# Supplementary Note: Substitutions in a Minibinder Against a DUF86 Domain-Containing Protein

## The lysine-centred site and the starting design

The most distinctive residue of this site is a lysine on a target helix, its positive charge set among cysteine, isoleucine and leucine side chains. A binder here has to satisfy a charge and cover a greasy surface in the same small area. The target is a DUF86 domain-containing protein, and the binder is a helical minibinder of 86 residues. Every structure and every binding effect described below was computed; none was measured.

Target sequence: MIESDAIRLRHMLDAAQRAMSFAARRSREDLDKDEMLTLSLVKCIEIIGEAATKVSDECQKTNPGIPWDDIIGMRNRLIHAYFDINRDIVWSTITEDLPSLVAELKAVLPDESEQQT

Starting binder sequence: SSKMTKDELISILRQYKKELEEGEDEEEVFQKMAAALRQYASDNGLDLNNSPDAEELFNIIDEVFSDDEDFFFLDIFFKLAELLSQ

Structure prediction before any mutation:
Amino acid sequence: MIESDAIRLRHMLDAAQRAMSFAARRSREDLDKDEMLTLSLVKCIEIIGEAATKVSDECQKTNPGIPWDDIIGMRNRLIHAYFDINRDIVWSTITEDLPSLVAELKAVLPDESEQQT
Amino acid sequence: SSKMTKDELISILRQYKKELEEGEDEEEVFQKMAAALRQYASDNGLDLNNSPDAEELFNIIDEVFSDDEDFFFLDIFFKLAELLSQ
């Protein structure tokens, strides 16, 4: 795995973990009341998608367990639909989709001295 | 007029970003950033429960912090969002 791919995968992992951490102890209804929270979670999803677009084709092909097209497309689905943020999709992305992505990214990045082994 | 302009807010936030990078008291600096953001919102009639107004404030924060190479700016976004929600 080339160094630039590892950097991009680390960015994806860090942004996914941050989004999950900040959504912890919150609820779907909080997104209706707290616009700054909503925008911050959307920013994390944008970072994940943008980093994924910059991962090499070779790395994507050797890691087919990561749903590359879905990750890249999720950024576009959140921002471009009807000039509005779909808070249901934001919430389901973080609570339902990111946990498995984090697990896959940790499996690909085991050479760092991570606290999680 | 004593109304805070966008350029003044950006300059203030960049100063506080530098203070964070130099290892100043993080909590104190975050409180100062939140206060500047609230002052700008108040001066310009921004309602943070109104999506376009919150987006304007978020875009200013993003302009100041998003060019950073590491992820500590995500901590800044979430910390400021938490403080501004109070």
């Amino acid at each position: 795995m080339i160094e630039s791919d590892a950097i991009r995968l680390r960015h994806m992992l860090d942004a996914a973990q941050r989004a999950m951490s900040f959504a912890a102890r919150r609820s779907r209804e909080d997104l209706d009341k707290d616009e700054m929270l909503t925008l911050s979670l959307v920013k994390c999803i944008e970072i994940i998608g943008e980093a994924a677009t910059k991962v090499s084709d070779e790395c994507q092909k050797t890691n087919p367990g990561i749903p590359w097209d879905d990750i890249i497309g999720m950024r576009n689905r959140l921002i471009h639909a009807y000039f509005d943020i779909n808070r249901d999709i934001v919430w389901s992305t973080i609570t339902e989709d990111l946990p498995s992505l984090v697990a896959e990214l940790k499996a690909v990045l085991p050479d760092e001295s991570e606290q999680q082994t | 007029s004593s109304k805070m302009t966008k350029d003044e807010l950006i300059s203030i936030l960049r100063q506080y970003k530098k203070e964070l990078e130099e290892g100043e008291d993080e909590e104190e600096v975050f409180q100062k950033m939140a206060a500047a953001l609230r002052q700008y919102a108040s001066d310009n009639g921004l309602d943070l429960n109104n999506s376009p107004d919150a987006e304007e404030l978020f875009n200013i924060i993003d302009e100041v912090f998003s060019d950073d190479e590491d992820f500590f700016f995500l901590d800044i976004f979430f910390k400021l969002a938490e403080l501004l929600s109070q």

The lysine is target K43. Around it lie target A15, R18, C44 and I47 on one side and M36, L39 and S40 on the other, with acidic E35 and D34 at the edge. The starting binder met this surface mainly with its third and fourth helices. Binder D62 formed a salt bridge with K43, binder F58 covered M36, L39 and S40, and binder L74 and F78 lay over the greasy surface near C44. Each mutant below was built on the best design so far and compared with it.

## K43 and the greasy surface beside it

The first mutant carried D62E and L74D. Per the model, the pair probably impaired recognition of the target, and the starting design was kept. Binder D62 had paired with K43, while binder L74 had rested against A15, R18, C44 and I47. The model settled on no trustworthy pose for the mutant, so its new contacts cannot be read. A plausible reason is that L74D put a charge where the target offers largely greasy surface, although D62E was not tested apart from it.

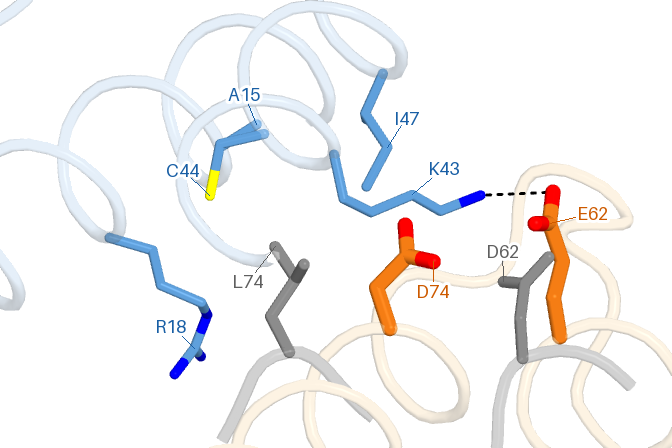
Close-up of D62E and L74D, with the old side chains in gray, the new ones in orange and target residues A15, R18, K43, C44 and I47 in blue. Each close-up shows one of several predicted models, with close polar atoms joined by dashes; only those that persist from model to model count as bonds in the text.

The second mutant combined F58D, in helix 3, with E69L, in the loop before helix 4. Here is what the pair did to this binder: it was predicted to lower affinity, so neither substitution was carried forward. Binder F58 had covered target M36, L39 and S40, whereas E69 had only grazed H11. Again the modelled pose was too uncertain to interpret. Aspartate is small and charged, which probably suits M36 and L39 poorly, but the share owed to E69L is unknown.

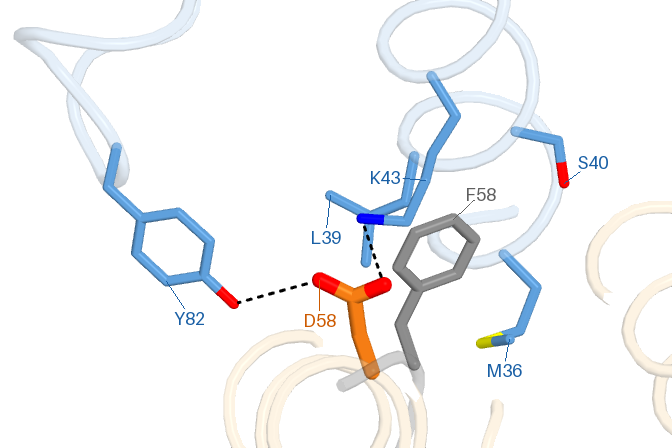
Close-up of F58D beside target residues M36, L39, S40, K43 and Y82.

The third mutant paired L48N, in a loop, with F78M, in helix 4. Predicted binding call: weakened relative to the best design so far, which remained the starting design. Binder L48 had made only slight contact with target E35, but F78 had lain against F22, S40, L41 and C44. Methionine is greasy yet lacks an aromatic ring, a possible reason for the loss. With no dependable pose and two substitutions made together, that remains tentative.

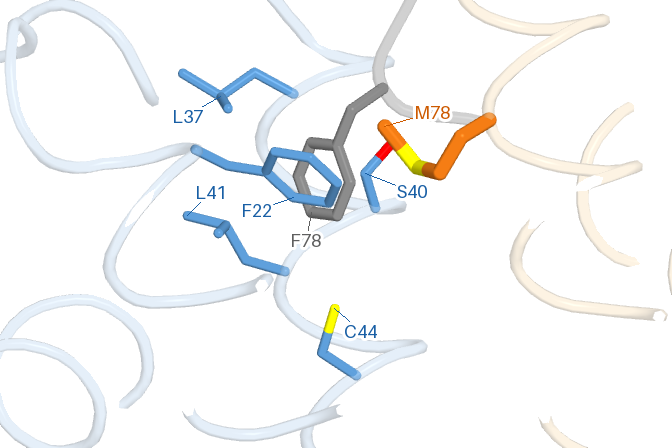
Close-up of F78M beside target residues F22, L37, S40, L41 and C44.

## The acidic edge, the C-terminal loop and the centre of helix 4

The fourth mutant carried E55R, in helix 3, and S85I, in the C-terminal loop. Per the model, the pair probably enhanced recognition of the target by a large margin, and it became the best design so far. Binder E55 had brushed L39; R55 rested against L39 and also formed a salt bridge with target E35. Binder S85 had hydrogen-bonded to D34; I85 gave that up and lay against F22, M36 and L37. Opposite charge at one position and greasy contact at the other probably both suited the site, but the two effects were not separated.

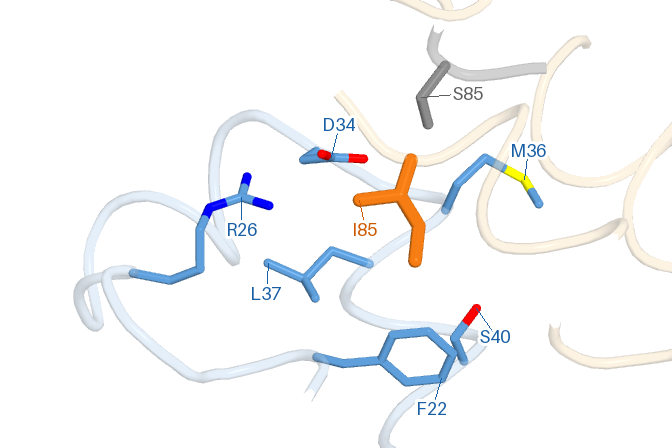
Close-up of S85I, with the old binder laid onto the new pose, beside target residues F22, R26, D34, M36, L37 and S40.

The fifth mutant carried F77H alone, in helix 4. Here is what it did to this binder: it was predicted to lower affinity, and F77 was retained. Binder F77 had packed against target K43, while H77 made only a faint contact with S40. The whole pose shifted: binder L74 gained R18 and C44, but S66 lost its hydrogen bond to K43. The smaller, more polar histidine probably could not replace phenylalanine's cover over the lysine.

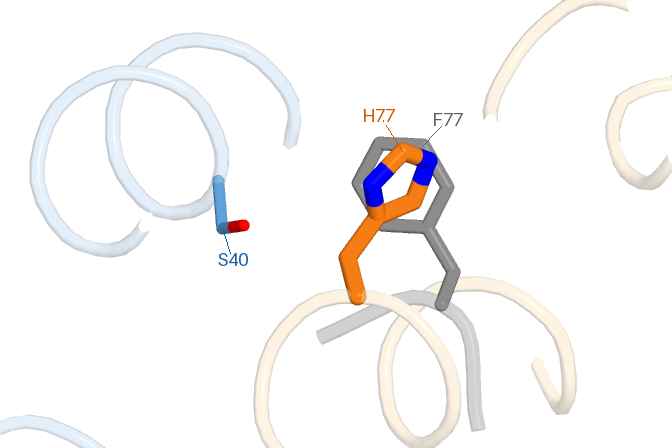
Close-up of F77H, with the old binder laid onto the new pose, beside target residue S40.

The sixth mutant combined F78P and L84M, both in helix 4. Predicted binding call: far weaker than the best design so far, which stayed unchanged. In that design, binder F78 reached R18, F22, K43, C44 and I47, and L84 lay against M36. No reliable pose emerged for the mutant. Proline tends to disrupt helices, which may explain much of the loss, though L84M could have contributed.

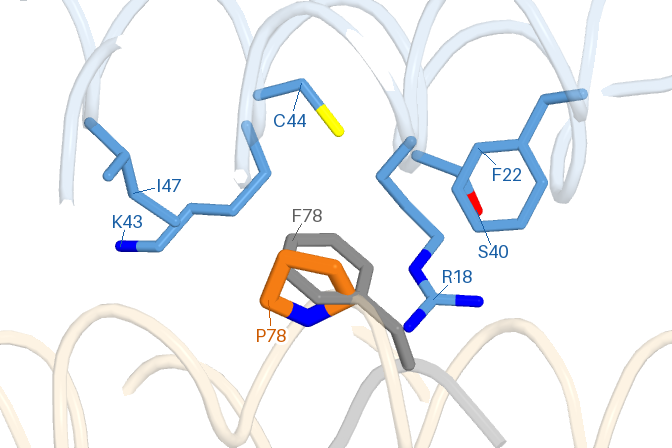
Close-up of F78P beside target residues R18, F22, S40, K43, C44 and I47.

## From the M36 patch to H11

The seventh mutant carried F58L and F71L. Per the model, the pair probably impaired recognition of the target severely, and both phenylalanines were kept. Binder L58 still covered M36 and L39 but lost S40 and K43. L71 held on to H11, added D14 and made a backbone hydrogen bond to H11. Elsewhere, the hydrogen bonds from binder S66 to K43 and from the backbone of Q86 to D34 disappeared. The smaller leucine at 58 probably covered too little of its patch, although the pair leaves the blame unassigned.

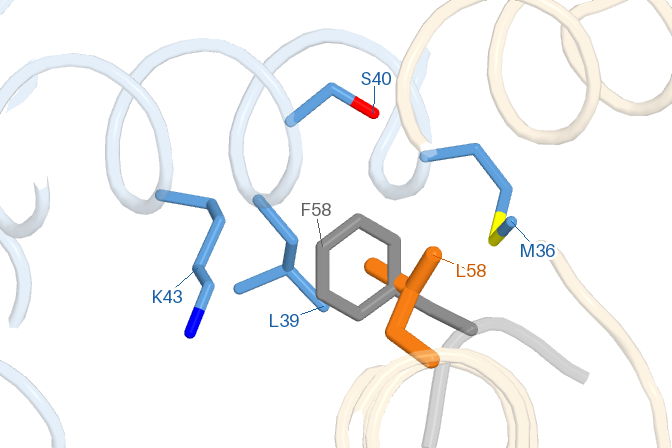
Close-up of F58L beside target residues M36, L39, S40 and K43.

The eighth mutant joined A54E, in helix 3, to D75T, in helix 4. Here is what the pair did to this binder: it was predicted to lower affinity greatly, and it was set aside. Binder A54 had sat against target E35 and M36, and D75 had formed a salt bridge with R18. The mutant's pose could not be trusted. The likely trouble is charge: glutamate would face the like-charged E35, and threonine cannot pair with R18 as aspartate did.

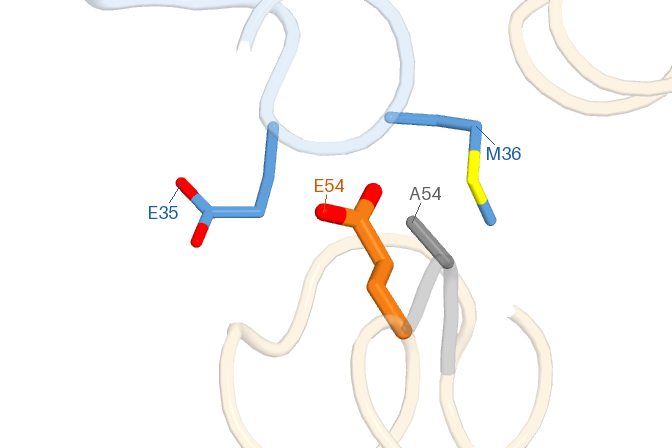
Close-up of A54E beside target residues E35 and M36.

The ninth mutant carried F71V alone, near the start of helix 4. Predicted binding call: improved relative to the best design so far, whose place it took. Binder F71 had packed against target H11; V71 only skimmed H11 and D14. The contacts therefore do not explain the gain, since the smaller side chain touched the target less.

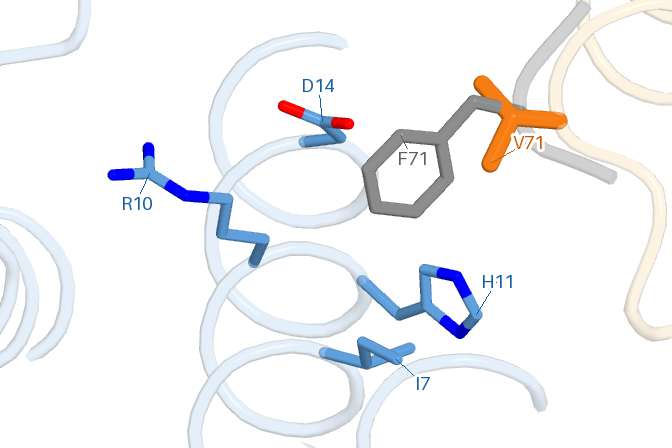
Close-up of F71V beside target residues I7, R10, H11 and D14.

## S66 and the binder's supporting positions

The tenth mutant carried S66D, in helix 3, and L84M, in helix 4. Per the model, the pair probably impaired recognition of the target severely, and it was not adopted. Binder S66 had scarcely touched K43, whereas D66 formed a salt bridge with it. Yet the pose shifted, binder M84 lost the contact that L84 had made with M36, and R55 no longer packed against E35. The added charge pair apparently did not make up for these changes.

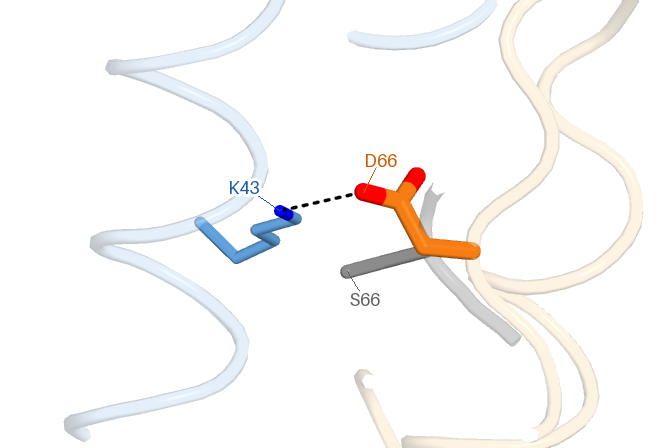
Close-up of S66D beside target residue K43.

The eleventh mutant carried A41L alone, in helix 2. Here is what it did to this binder: it was predicted to lower affinity, and A41 stayed. Neither side chain made steady contact with the target. Elsewhere, binder F78 lost K43, I85 lost L37 and the backbone of Q86 lost its hydrogen bond to D34, while the backbone of E69 gained one to H11. The effect must be indirect, and the contacts do not show how it arose.

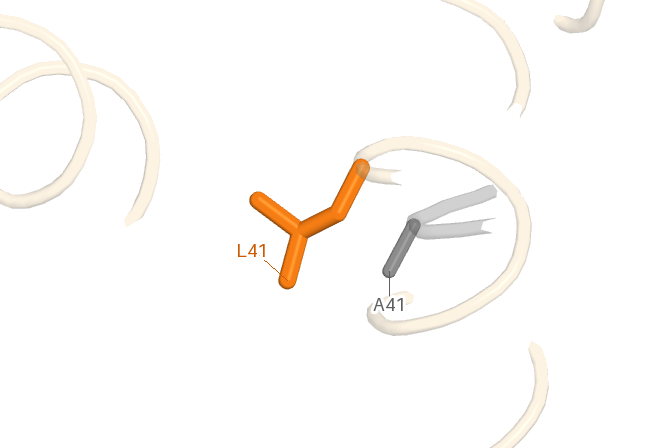
Close-up of A41L, with no target residue near enough to be drawn.

The twelfth mutant combined S66D with E82I, in helix 4. Predicted binding call: far weaker than the best design so far, so neither substitution was kept. Binder S66 had made only light contact with K43, and E82 had rested against target F22. The model gave no pose firm enough to compare. Isoleucine could plausibly have rested against F22 too, so the size of the loss is not explained by the contacts.

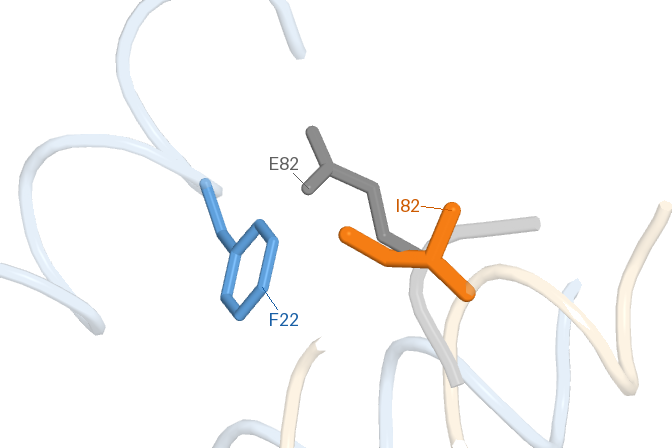
Close-up of E82I beside target residue F22.

## Aromatic contact at position 78

The thirteenth mutant carried M33S, in helix 2, and F78Y, in helix 4. Per the model, the pair probably enhanced recognition of the target, and it became the best design so far. Position 33 had no steady target contact before or after. Binder Y78 kept R18, C44 and I47, gained A15, and gave up F22 and K43. Binder D62 now packed against K43, and the backbone of D68 hydrogen-bonded to H11, although D68 also came near like-charged E50. Tyrosine keeps the aromatic ring and adds polarity, which may suit this mixed surface, but M33S shares any credit.

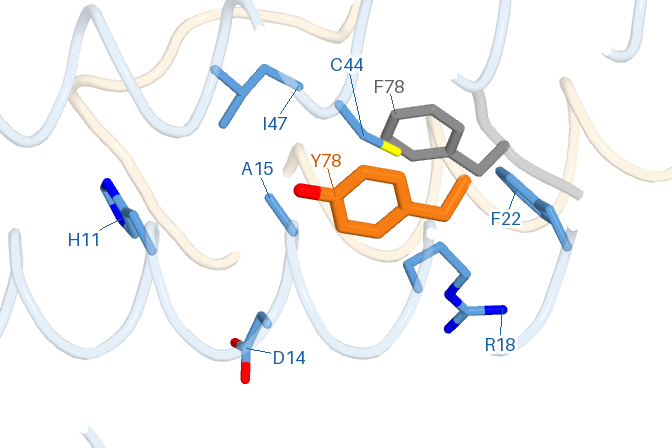
Close-up of F78Y beside target residues H11, D14, A15, R18, F22, C44 and I47.

## Returning to K43, H11 and I47

The fourteenth mutant carried I10V, in helix 1, and S66D. Here is what the pair did to this binder: it was predicted to lower affinity, and S66 and I10 were retained. Position 10 did not touch the target in either version. Binder S66 had hydrogen-bonded to K43; D66 replaced that with a salt bridge and packing. Meanwhile, binder D62 stopped packing against K43, and the backbone of D68 lost its bond to H11. With D62 already pairing with K43, a second acid may have added little.

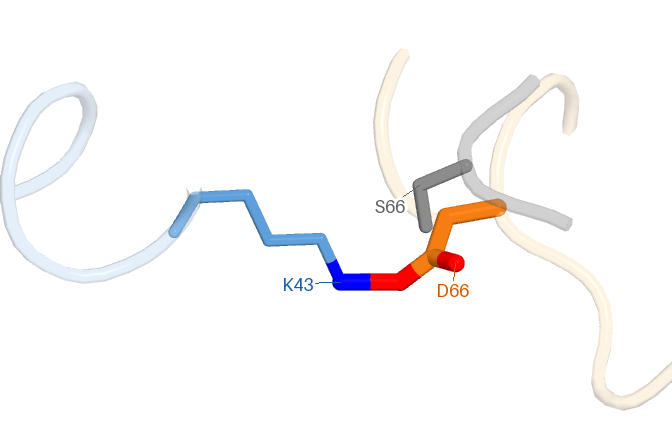
Close-up of S66D beside target residue K43, in the later design background.

The fifteenth mutant joined V71P and L74M, both in helix 4. Predicted binding call: weakened relative to the best design so far, which was left as it stood. Binder V71 had packed against H11 and made a backbone hydrogen bond to it; P71 kept only the packing. M74 rested against I47 just as L74 had. The lost hydrogen bond is a likely contributor, though L74M cannot be excluded.

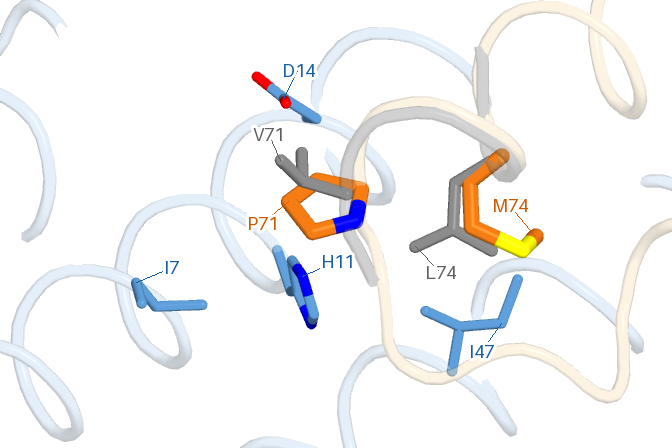
Close-up of V71P and L74M beside target residues I7, H11, D14 and I47.

The sixteenth mutant carried D62M and L74M. Per the model, the pair probably impaired recognition of the target severely, and it was rejected. Binder M62 still lay against K43 but lost the salt bridge that D62 had made, while M74 kept the contact with I47. Methionine has no charge to offer the lysine, the likeliest reason for the drop, even though the two substitutions came together.

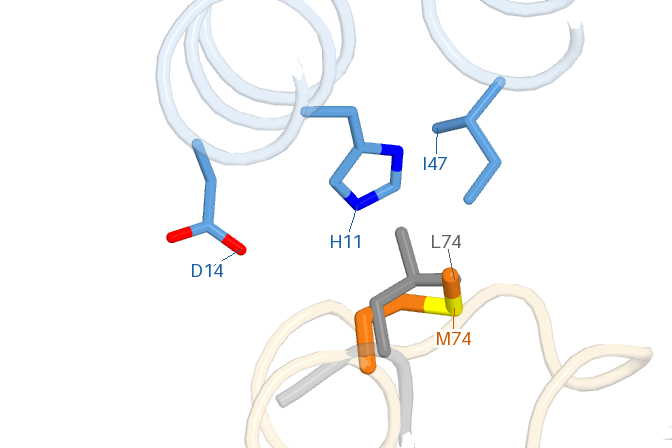
Close-up of L74M beside target residues H11, D14 and I47.

The best design overall was therefore the thirteenth mutant, which carried E55R, S85I, F71V, M33S and F78Y relative to the start. It was predicted to bind far better than the starting design, and its interface was modelled with confidence.

Final binder sequence: SSKMTKDELISILRQYKKELEEGEDEEEVFQKSAAALRQYASDNGLDLNNSPDARELFNIIDEVFSDDEDVFFLDIFYKLAELLIQ

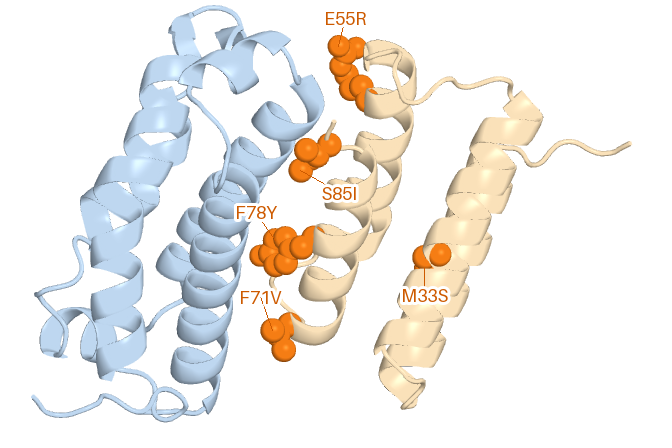
The whole final complex, with the target in pale blue, the binder in pale orange and the side chains that differ from the start as orange spheres.

## What this target wants from a binder

The predictions favor a binder that answers K43 with one well-placed acid and surrounds it with aromatic cover. Aspartate at binder position 62 supplies the charge; both replacements there lost, each with a partner. F77 adds cover, and its exchange for histidine lost on its own. Serine at 66 is the safer choice, since aspartate lost in every combination tried, even when it paired with K43.

The surface around C44 and I47 favors an aromatic side chain at position 78, with tyrosine the best seen, and leucine at 74. The M36 and L39 patch favors phenylalanine at 58, and a greasy side chain at 85 appears to extend that cover to F22 and L37. Many of these preferences rest on paired substitutions and remain provisional.

At the edges, charge should be complementary: arginine at 55 for target E35, and acids at 75 and 82 for target R18. A small residue at 54 avoids crowding E35 with another negative charge. Near H11, valine at 71 was favored over phenylalanine in a direct comparison, for reasons the contacts do not reveal.

The predictions advise against acids on the greasy patches, proline within helix 4, and the loss of D62's charge. They also caution against enlarging A41, which affects binding without touching the target.